# Designing a minibinder for a Bacillales carrier domain

The target, a carrier domain-containing protein from Bacillales: MSKQTPEAIQEWIIDQICELTDLEASEIHPEEPFASYGLDSMSTVTLVGDLEEWLGLRLAATLLWDYPTIDALSVYLAELSAD

The starting design, a 94-residue minibinder: PRVIDLPDGQRLIIDRDDRRPDRNRVRVVRRRGDIEVDVEYRDGRLTIEANRPATIEIERRGENDVYVGVKLPPVEVAYRFRDPNGPPEVAYRQ

The two are predicted to dock like this:
Amino acid sequence: MSKQTPEAIQEWIIDQICELTDLEASEIHPEEPFASYGLDSMSTVTLVGDLEEWLGLRLAATLLWDYPTIDALSVYLAELSAD
Amino acid sequence: PRVIDLPDGQRLIIDRDDRRPDRNRVRVVRRRGDIEVDVEYRDGRLTIEANRPATIEIERRGENDVYVGVKLPPVEVAYRFRDPNGPPEVAYRQ
Repeated sequence: MSKQTPEAIQEWIIDQICELTDLEASEIHPEEPFASYGLDSMSTVTLVGDLEEWLGLRLAATLLWDYPTIDALSVYLAELSAD
Repeated sequence: PRVIDLPDGQRLIIDRDDRRPDRNRVRVVRRRGDIEVDVEYRDGRLTIEANRPATIEIERRGENDVYVGVKLPPVEVAYRFRDPNGPPEVAYRQ
């Protein structure tokens, strides 16, 4: 498992969204829902897969339903990675 | 099965075929006739059947890690097959 802070996870997710979209980091606001960035279902599931690989965790494909903003997801993953 | 209400009286149904448990079904119920896509992944083989034109995306990350996206406007469904003995994980978006 790779222990990470909420801030590090947030920056990583923002970078991934920038790669999946034409948005710049300045256009990504962690308090907004992932749905606002136009991610399709395939991108959503693969983002979860990328998080698993990076953090060394096993994550449900539906994770973004439970934690629909970058803020909420980053806090959750930081707590999970500390275990 | 998951049943999701959609606009204009349509419904998204995500379930598994009781007689063929390896077969995963996405169906959009609508007035002009249902759209139905079946996805099966078994023994390294992916089989997809659709009763109407559909956009399918596939990403393989390993022998036991395959992503399948099914686009049936106005909805999208994605499967992740990573447990050879269990059902895929599924996500959807309206």

The target's site runs from the loop at Gly38 to Asp40, along a helix bearing Ser41, Met42, Val45, Thr46, Asp50, Glu52 and Glu53, and on through the Arg58 to Thr62 loop to Trp65. The binder faces it mainly with strands 6 to 9.

Every structure and verdict here comes from prediction, with no affinity measured. Each mutant is made from, and compared with, the best design so far, called the working design.

## 1. Arg80Asn

After Arg80Asn, is the binder predicted to attach better than before? No, less well. Arg80, on binder strand 8, forms a salt bridge with the target's Glu52. Asparagine is shorter and neutral, so it probably cannot replace that link, and the mutant has no dependable pose. Arginine stays.

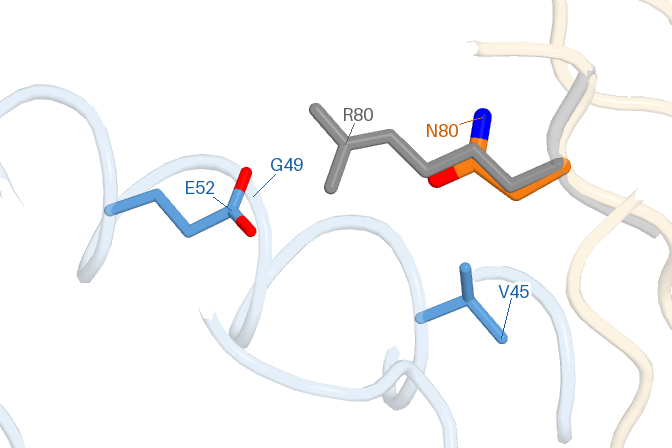
Arg80Asn laid onto the earlier pose near Val45, Gly49 and Glu52, with the old side chain gray, the new one orange and target residues blue. Each close-up shows one of several predicted models, with close polar atoms joined by dashes; only those that persist from model to model count as bonds in the text.

## 2. Ala91Val

Is the Ala91Val mutant predicted to retain less affinity than the working design? No, it holds far more. On strand 9, alanine only grazes the target's Ser41, Val45, Ala61 and Trp65. Valine packs against all of them and Thr62, its branched side chain apparently filling a largely nonpolar hollow. Elsewhere, the binder's Glu57 settles against Met42, and its Arg61 against Gly49. This mutant becomes the working design.

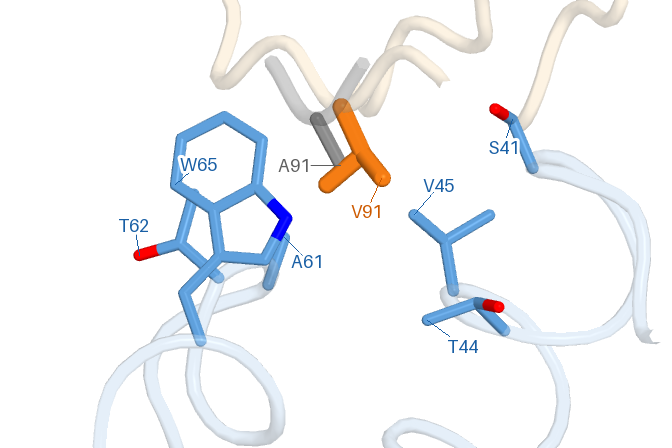
Ala91Val among the target's Ser41, Val45, Ala61, Thr62 and Trp65.

## 3. Glu57Val

Would Glu57Val hurt the binder's modelled grip? Yes, severely. Glu57, on strand 6, rests on the target's Met42 but lies near the like charge of Asp40. Valine removes that charge, yet the binder can no longer be placed reliably. The shorter side chain may miss Met42, though the contacts do not fully explain the loss.

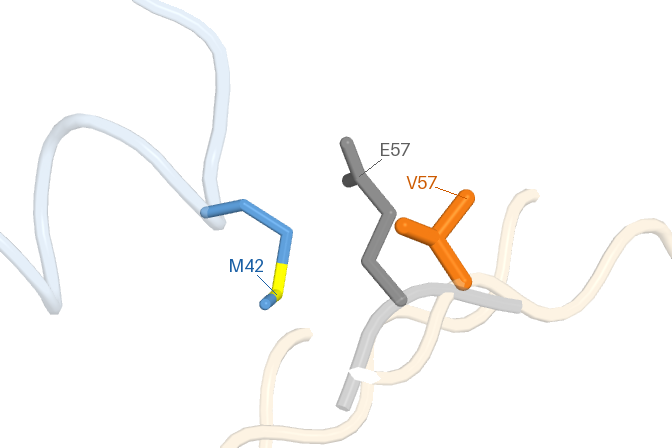
Glu57Val beside the target's Met42.

## 4. Arg93Phe

Is Arg93Phe a stronger or a weaker candidate for binding? Much weaker, the prediction suggests. Arg93, on strand 9, lies against the target's Leu39 and hydrogen-bonds to its backbone, while its own backbone bonds to Ser41. A phenyl ring cannot donate a conventional hydrogen bond, which may be why no convincing pose emerges.

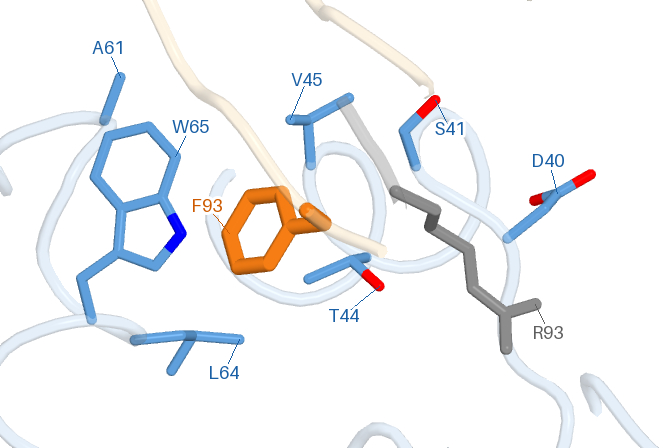
Arg93Phe near the target's Asp40, Ser41 and Trp65.

## 5. Glu89Met

Does Glu89Met make the binder attach better in the model? No, far less well. Glu89, on strand 9, packs against the target's Ala61 and hydrogen-bonds to its backbone. With methionine, the complex is uncertain. It has comparable length but no carboxylate, so the polar link probably matters more than bulk.

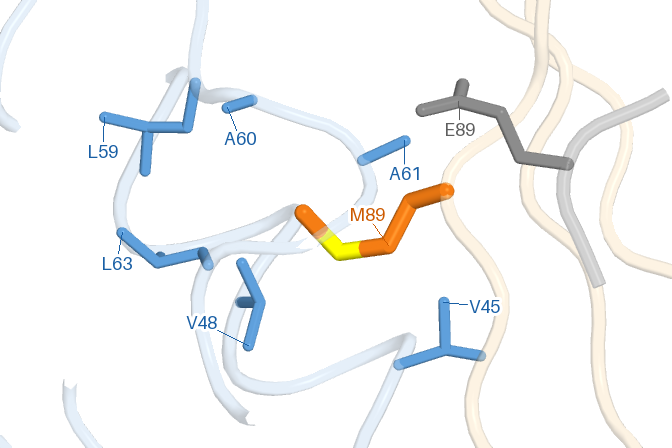
Glu89Met near the target's Leu59, Ala60 and Ala61.

## 6. Glu59Arg + Arg61Lys

Does Glu59Arg + Arg61Lys leave less predicted affinity than the working design has? Yes, it retains less. Both swaps are on strand 6. Glu59 hardly reaches the target's Met42 and Thr46, whereas Arg59 hydrogen-bonds to Thr46. Lys61 keeps Arg61's salt bridges with Asp50 and Glu53, but loses its packing on Gly49 and its bonds to the backbone of Thr46 and Gly49. Those losses may outweigh the gain, although neither swap is tested alone.

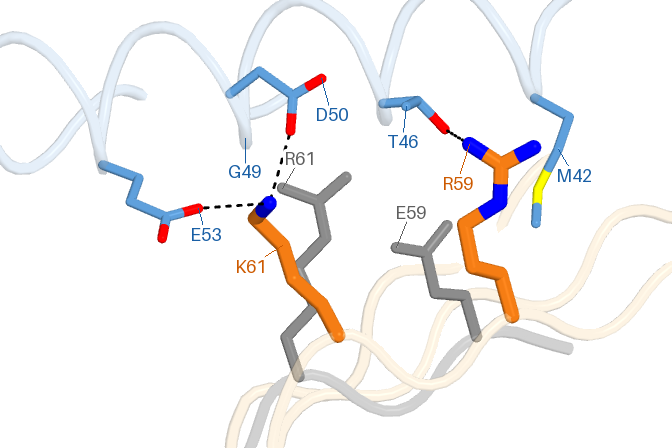
Glu59Arg + Arg61Lys facing the target's Met42, Thr46, Gly49, Asp50 and Glu53.

## 7. Lys71Glu + Val91Ala

Would Lys71Glu + Val91Ala be expected to hurt the grip? Yes, it would weaken it greatly. Lys71, on strand 7, forms a salt bridge with the target's Asp40, which glutamate should repel. Val91Ala undoes the earlier gain in packing. No trustworthy pose remains, and the cost of the charge reversal cannot be separated from that of losing valine.

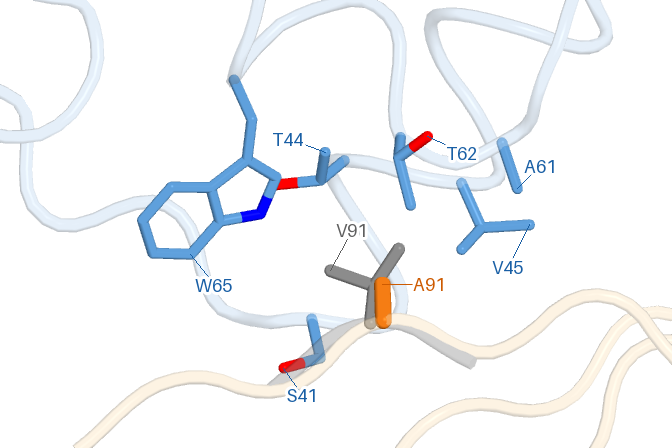
The Val91Ala swap among the target's Ser41, Val45, Ala61, Thr62 and Trp65.

## 8. Ala78Ser

Does Ala78Ser make a stronger or a weaker candidate? A far weaker one, by prediction. Ala78, on strand 8, fits against the target's Ser41 and Val45. Serine adds only a hydroxyl, yet the binder's placement becomes doubtful. Burying a polar group beside Val45 is a plausible cause.

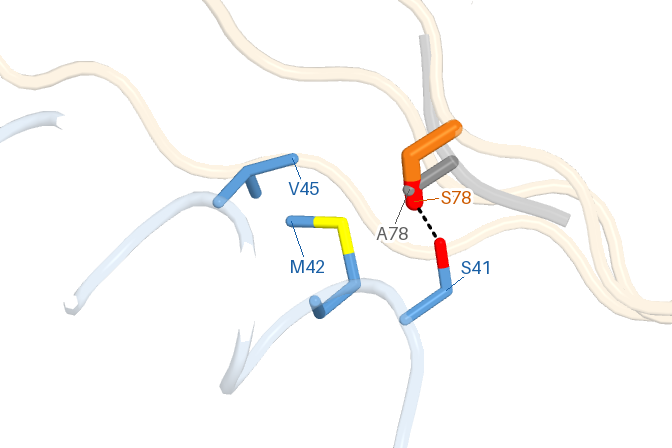
Ala78Ser facing the target's Ser41, Met42 and Val45.

## 9. Tyr92Arg

With Tyr92Arg, should the binder attach better? No, it is predicted to attach much less well. Tyr92, on strand 9, leans on the target's Trp65. Arginine can also stack on tryptophan, but here it yields no reliable complex, suggesting that the aromatic ring suits this spot better.

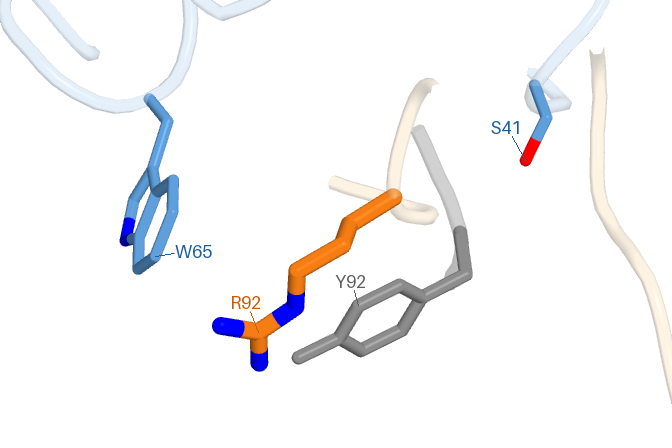
Tyr92Arg beside the target's Ser41 and Trp65.

## 10. Val91Gln

Does Val91Gln retain less computed affinity than the working design? Yes, far less. Valine nestles between the target's Ser41, Val45, Ala61, Thr62 and Trp65, while glutamine leaves the pose unresolved. It is probably too long and polar for a hollow that alanine underfills.

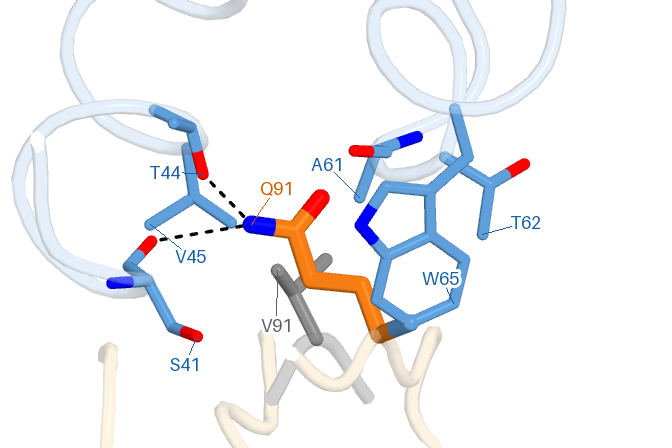
Val91Gln among the target's Ser41, Val45, Ala61, Thr62 and Trp65.

## 11. Glu76Ile

Would Glu76Ile hurt the predicted grip? Yes, badly. Glu76, on strand 8, hydrogen-bonds to both the backbone and side chain of the target's Ser41, while sitting close to negatively charged Asp40. Isoleucine removes the repulsion but also the hydrogen-bonding group, which seems the greater loss. The model finds no firm placement.

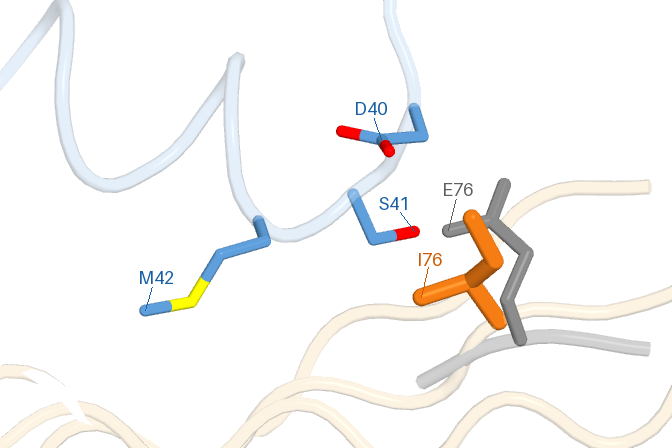
Glu76Ile laid onto the earlier pose near the target's Asp40, Ser41 and Met42.

## 12. Glu76Asp

Is Glu76Asp predicted to be a stronger or a weaker candidate? Stronger, it seems. Aspartate keeps glutamate's packing on the target's Asp40 and Ser41 and its hydrogen bonds to Ser41, and adds a bond from its own backbone to that serine. The close approach of like charges disappears, presumably because the side chain is shorter. The binder's Arg93 also gains a bond to the backbone of Gly38. This is the new working design.

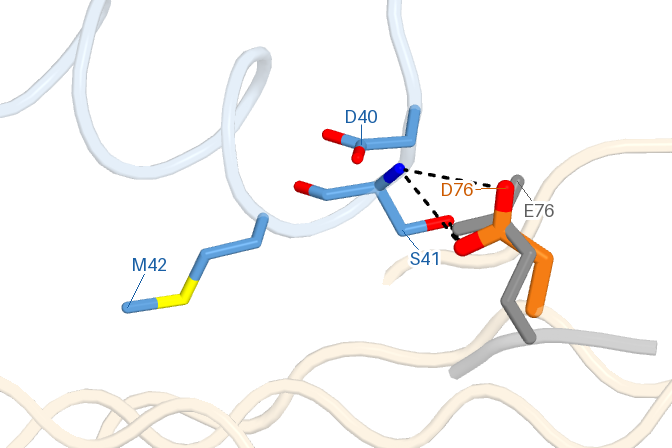
Glu76Asp near the target's Asp40, Ser41 and Met42.

## 13. Tyr67Phe + Val90Tyr

After Tyr67Phe + Val90Tyr, does the modelled binder attach better? Yes, it does. On strand 7, Phe67 covers the target's Met42, Val45 and Thr46 just as tyrosine does. On strand 9, Tyr90, like valine, only brushes Thr62 and Trp65. The binder's Val91 loses its packing on Ala61. Dropping a hydroxyl may suit the greasy patch around Met42, but the contacts do not explain the gain, and neither swap can take sole credit. Both enter the working design.

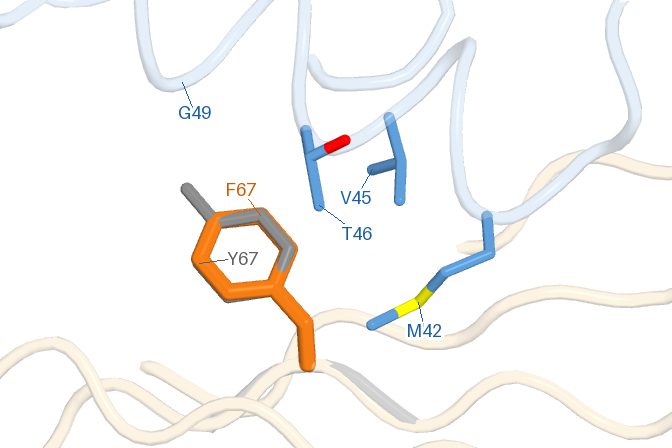
The Tyr67Phe swap over the target's Met42, Val45, Thr46 and Gly49.

## 14. Val68Tyr + Val91Gly

Is Val68Tyr + Val91Gly expected to retain less affinity? Yes, much less. Val68, on strand 7, scarcely meets the target's Met42, whereas Val91 packs against Ser41, Thr62 and Trp65. The mutant has no credible pose. Glycine would empty the hollow and could loosen the strand, but the bulky Tyr68 may share the blame.

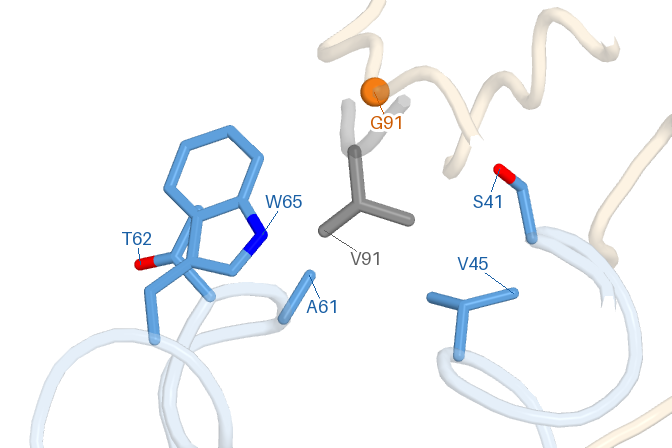
The Val91Gly swap laid onto the earlier pose near the target's Ser41, Val45, Ala61, Thr62 and Trp65.

## 15. Arg80His

Would Arg80His hurt the computed grip? Yes, sharply. Arginine's salt bridge with the target's Glu52 dwindles to a glancing contact. The binder's Arg61 loses its packing on Gly49, and its Arg93 trades packing on Asp40 for Gly38. Histidine, like asparagine, probably lacks the reach and steady positive charge needed here.

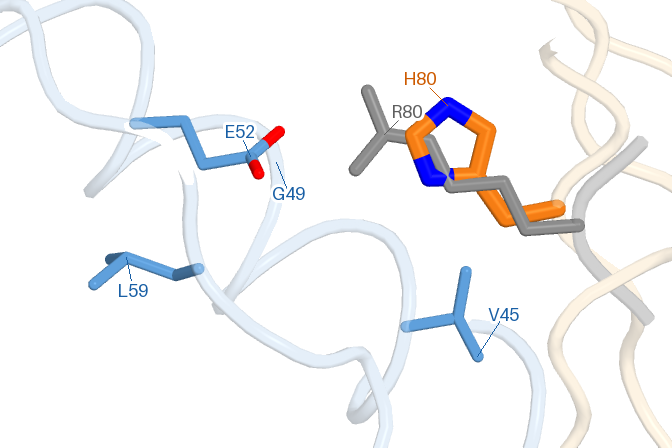
Arg80His near the target's Val45, Gly49, Glu52 and Leu59.

## 16. Arg93Leu

Is Arg93Leu a stronger or a weaker candidate in the model? Far weaker. Arginine bonds to the backbone of the target's Gly38 and Leu39 and packs on Leu39 and Asp40, while leucine merely skims Ser41 and Trp65. The binder seems to shift: its Glu89 pairs with Arg58 and its Tyr90 meets Val48 and Gly49, but its Arg61 lets go of Gly49 and Glu53. As with phenylalanine, a nonpolar side chain apparently cannot anchor this loop.

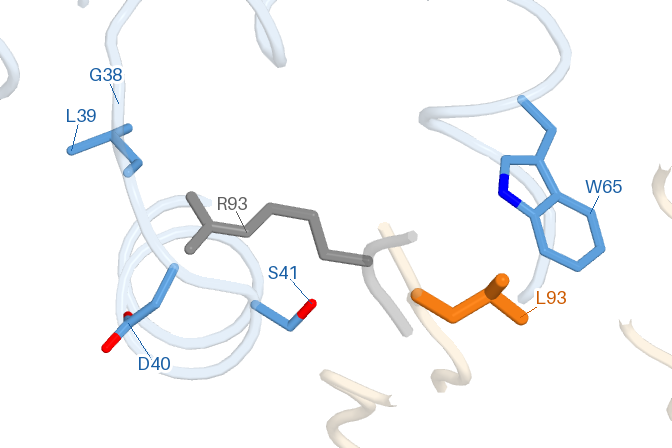
Arg93Leu near the target's Gly38, Leu39, Asp40, Ser41 and Trp65.

## 17. Asp76Glu

Does Asp76Glu improve the predicted attachment? No, the binder attaches less well. Glutamate preserves aspartate's packing and its hydrogen bonds with the target's Ser41, but brings negative charge close to Asp40 again. That points to repulsion as the difference between the acids, and aspartate stays.

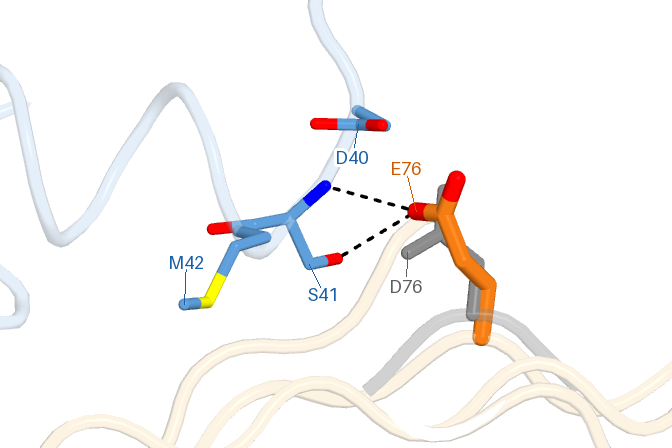
Asp76Glu near the target's Asp40, Ser41 and Met42.

## What the target wants

The best design overall is mutant 13, carrying Tyr67Phe + Glu76Asp + Val90Tyr + Ala91Val. It is predicted to bind far better than the start, with a confidently modelled interface.

Its sequence: PRVIDLPDGQRLIIDRDDRRPDRNRVRVVRRRGDIEVDVEYRDGRLTIEANRPATIEIERRGENDVFVGVKLPPVDVAYRFRDPNGPPEYVYRQ

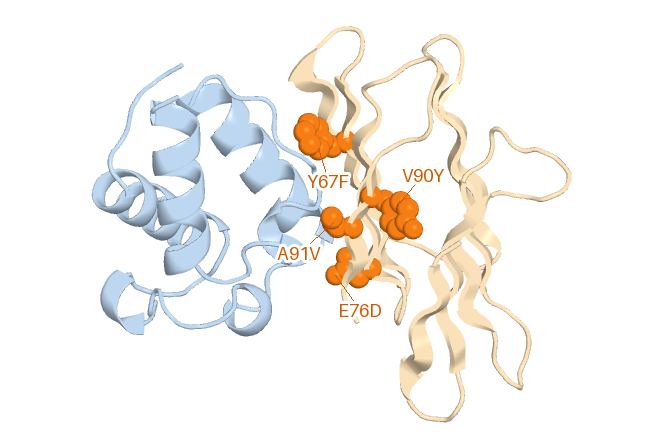
The final complex, with the target pale blue, the binder pale orange and side chains that differ from the start as orange spheres.

The predictions favor a closely fitted nonpolar center. That means valine at binder position 91 near the target's Trp65, alanine at 78 against Val45, and aromatic rings at 67 over Met42 and at 92 on Trp65. Phe67 and Tyr90 are supported only as a pair.

Around that center, they favor polar side chains of the right length. The binder's Asp76 bonds to Ser41 without crowding the charge of Asp40, its Arg93 and Glu89 hold the target's loop backbones, and its Arg80 reaches Glu52. Its Arg61 pairs with Asp50 and Glu53, and its Lys71 with Asp40, though neither is changed alone. The untested Arg82 also links to Glu52 and Leu59.

The predictions argue against shrinking position 91, putting polar groups at 78 or 91, and placing short neutral residues at 80. They also disfavor nonpolar replacements at 57, 76, 89 and 93, even where the swap would remove a repulsion.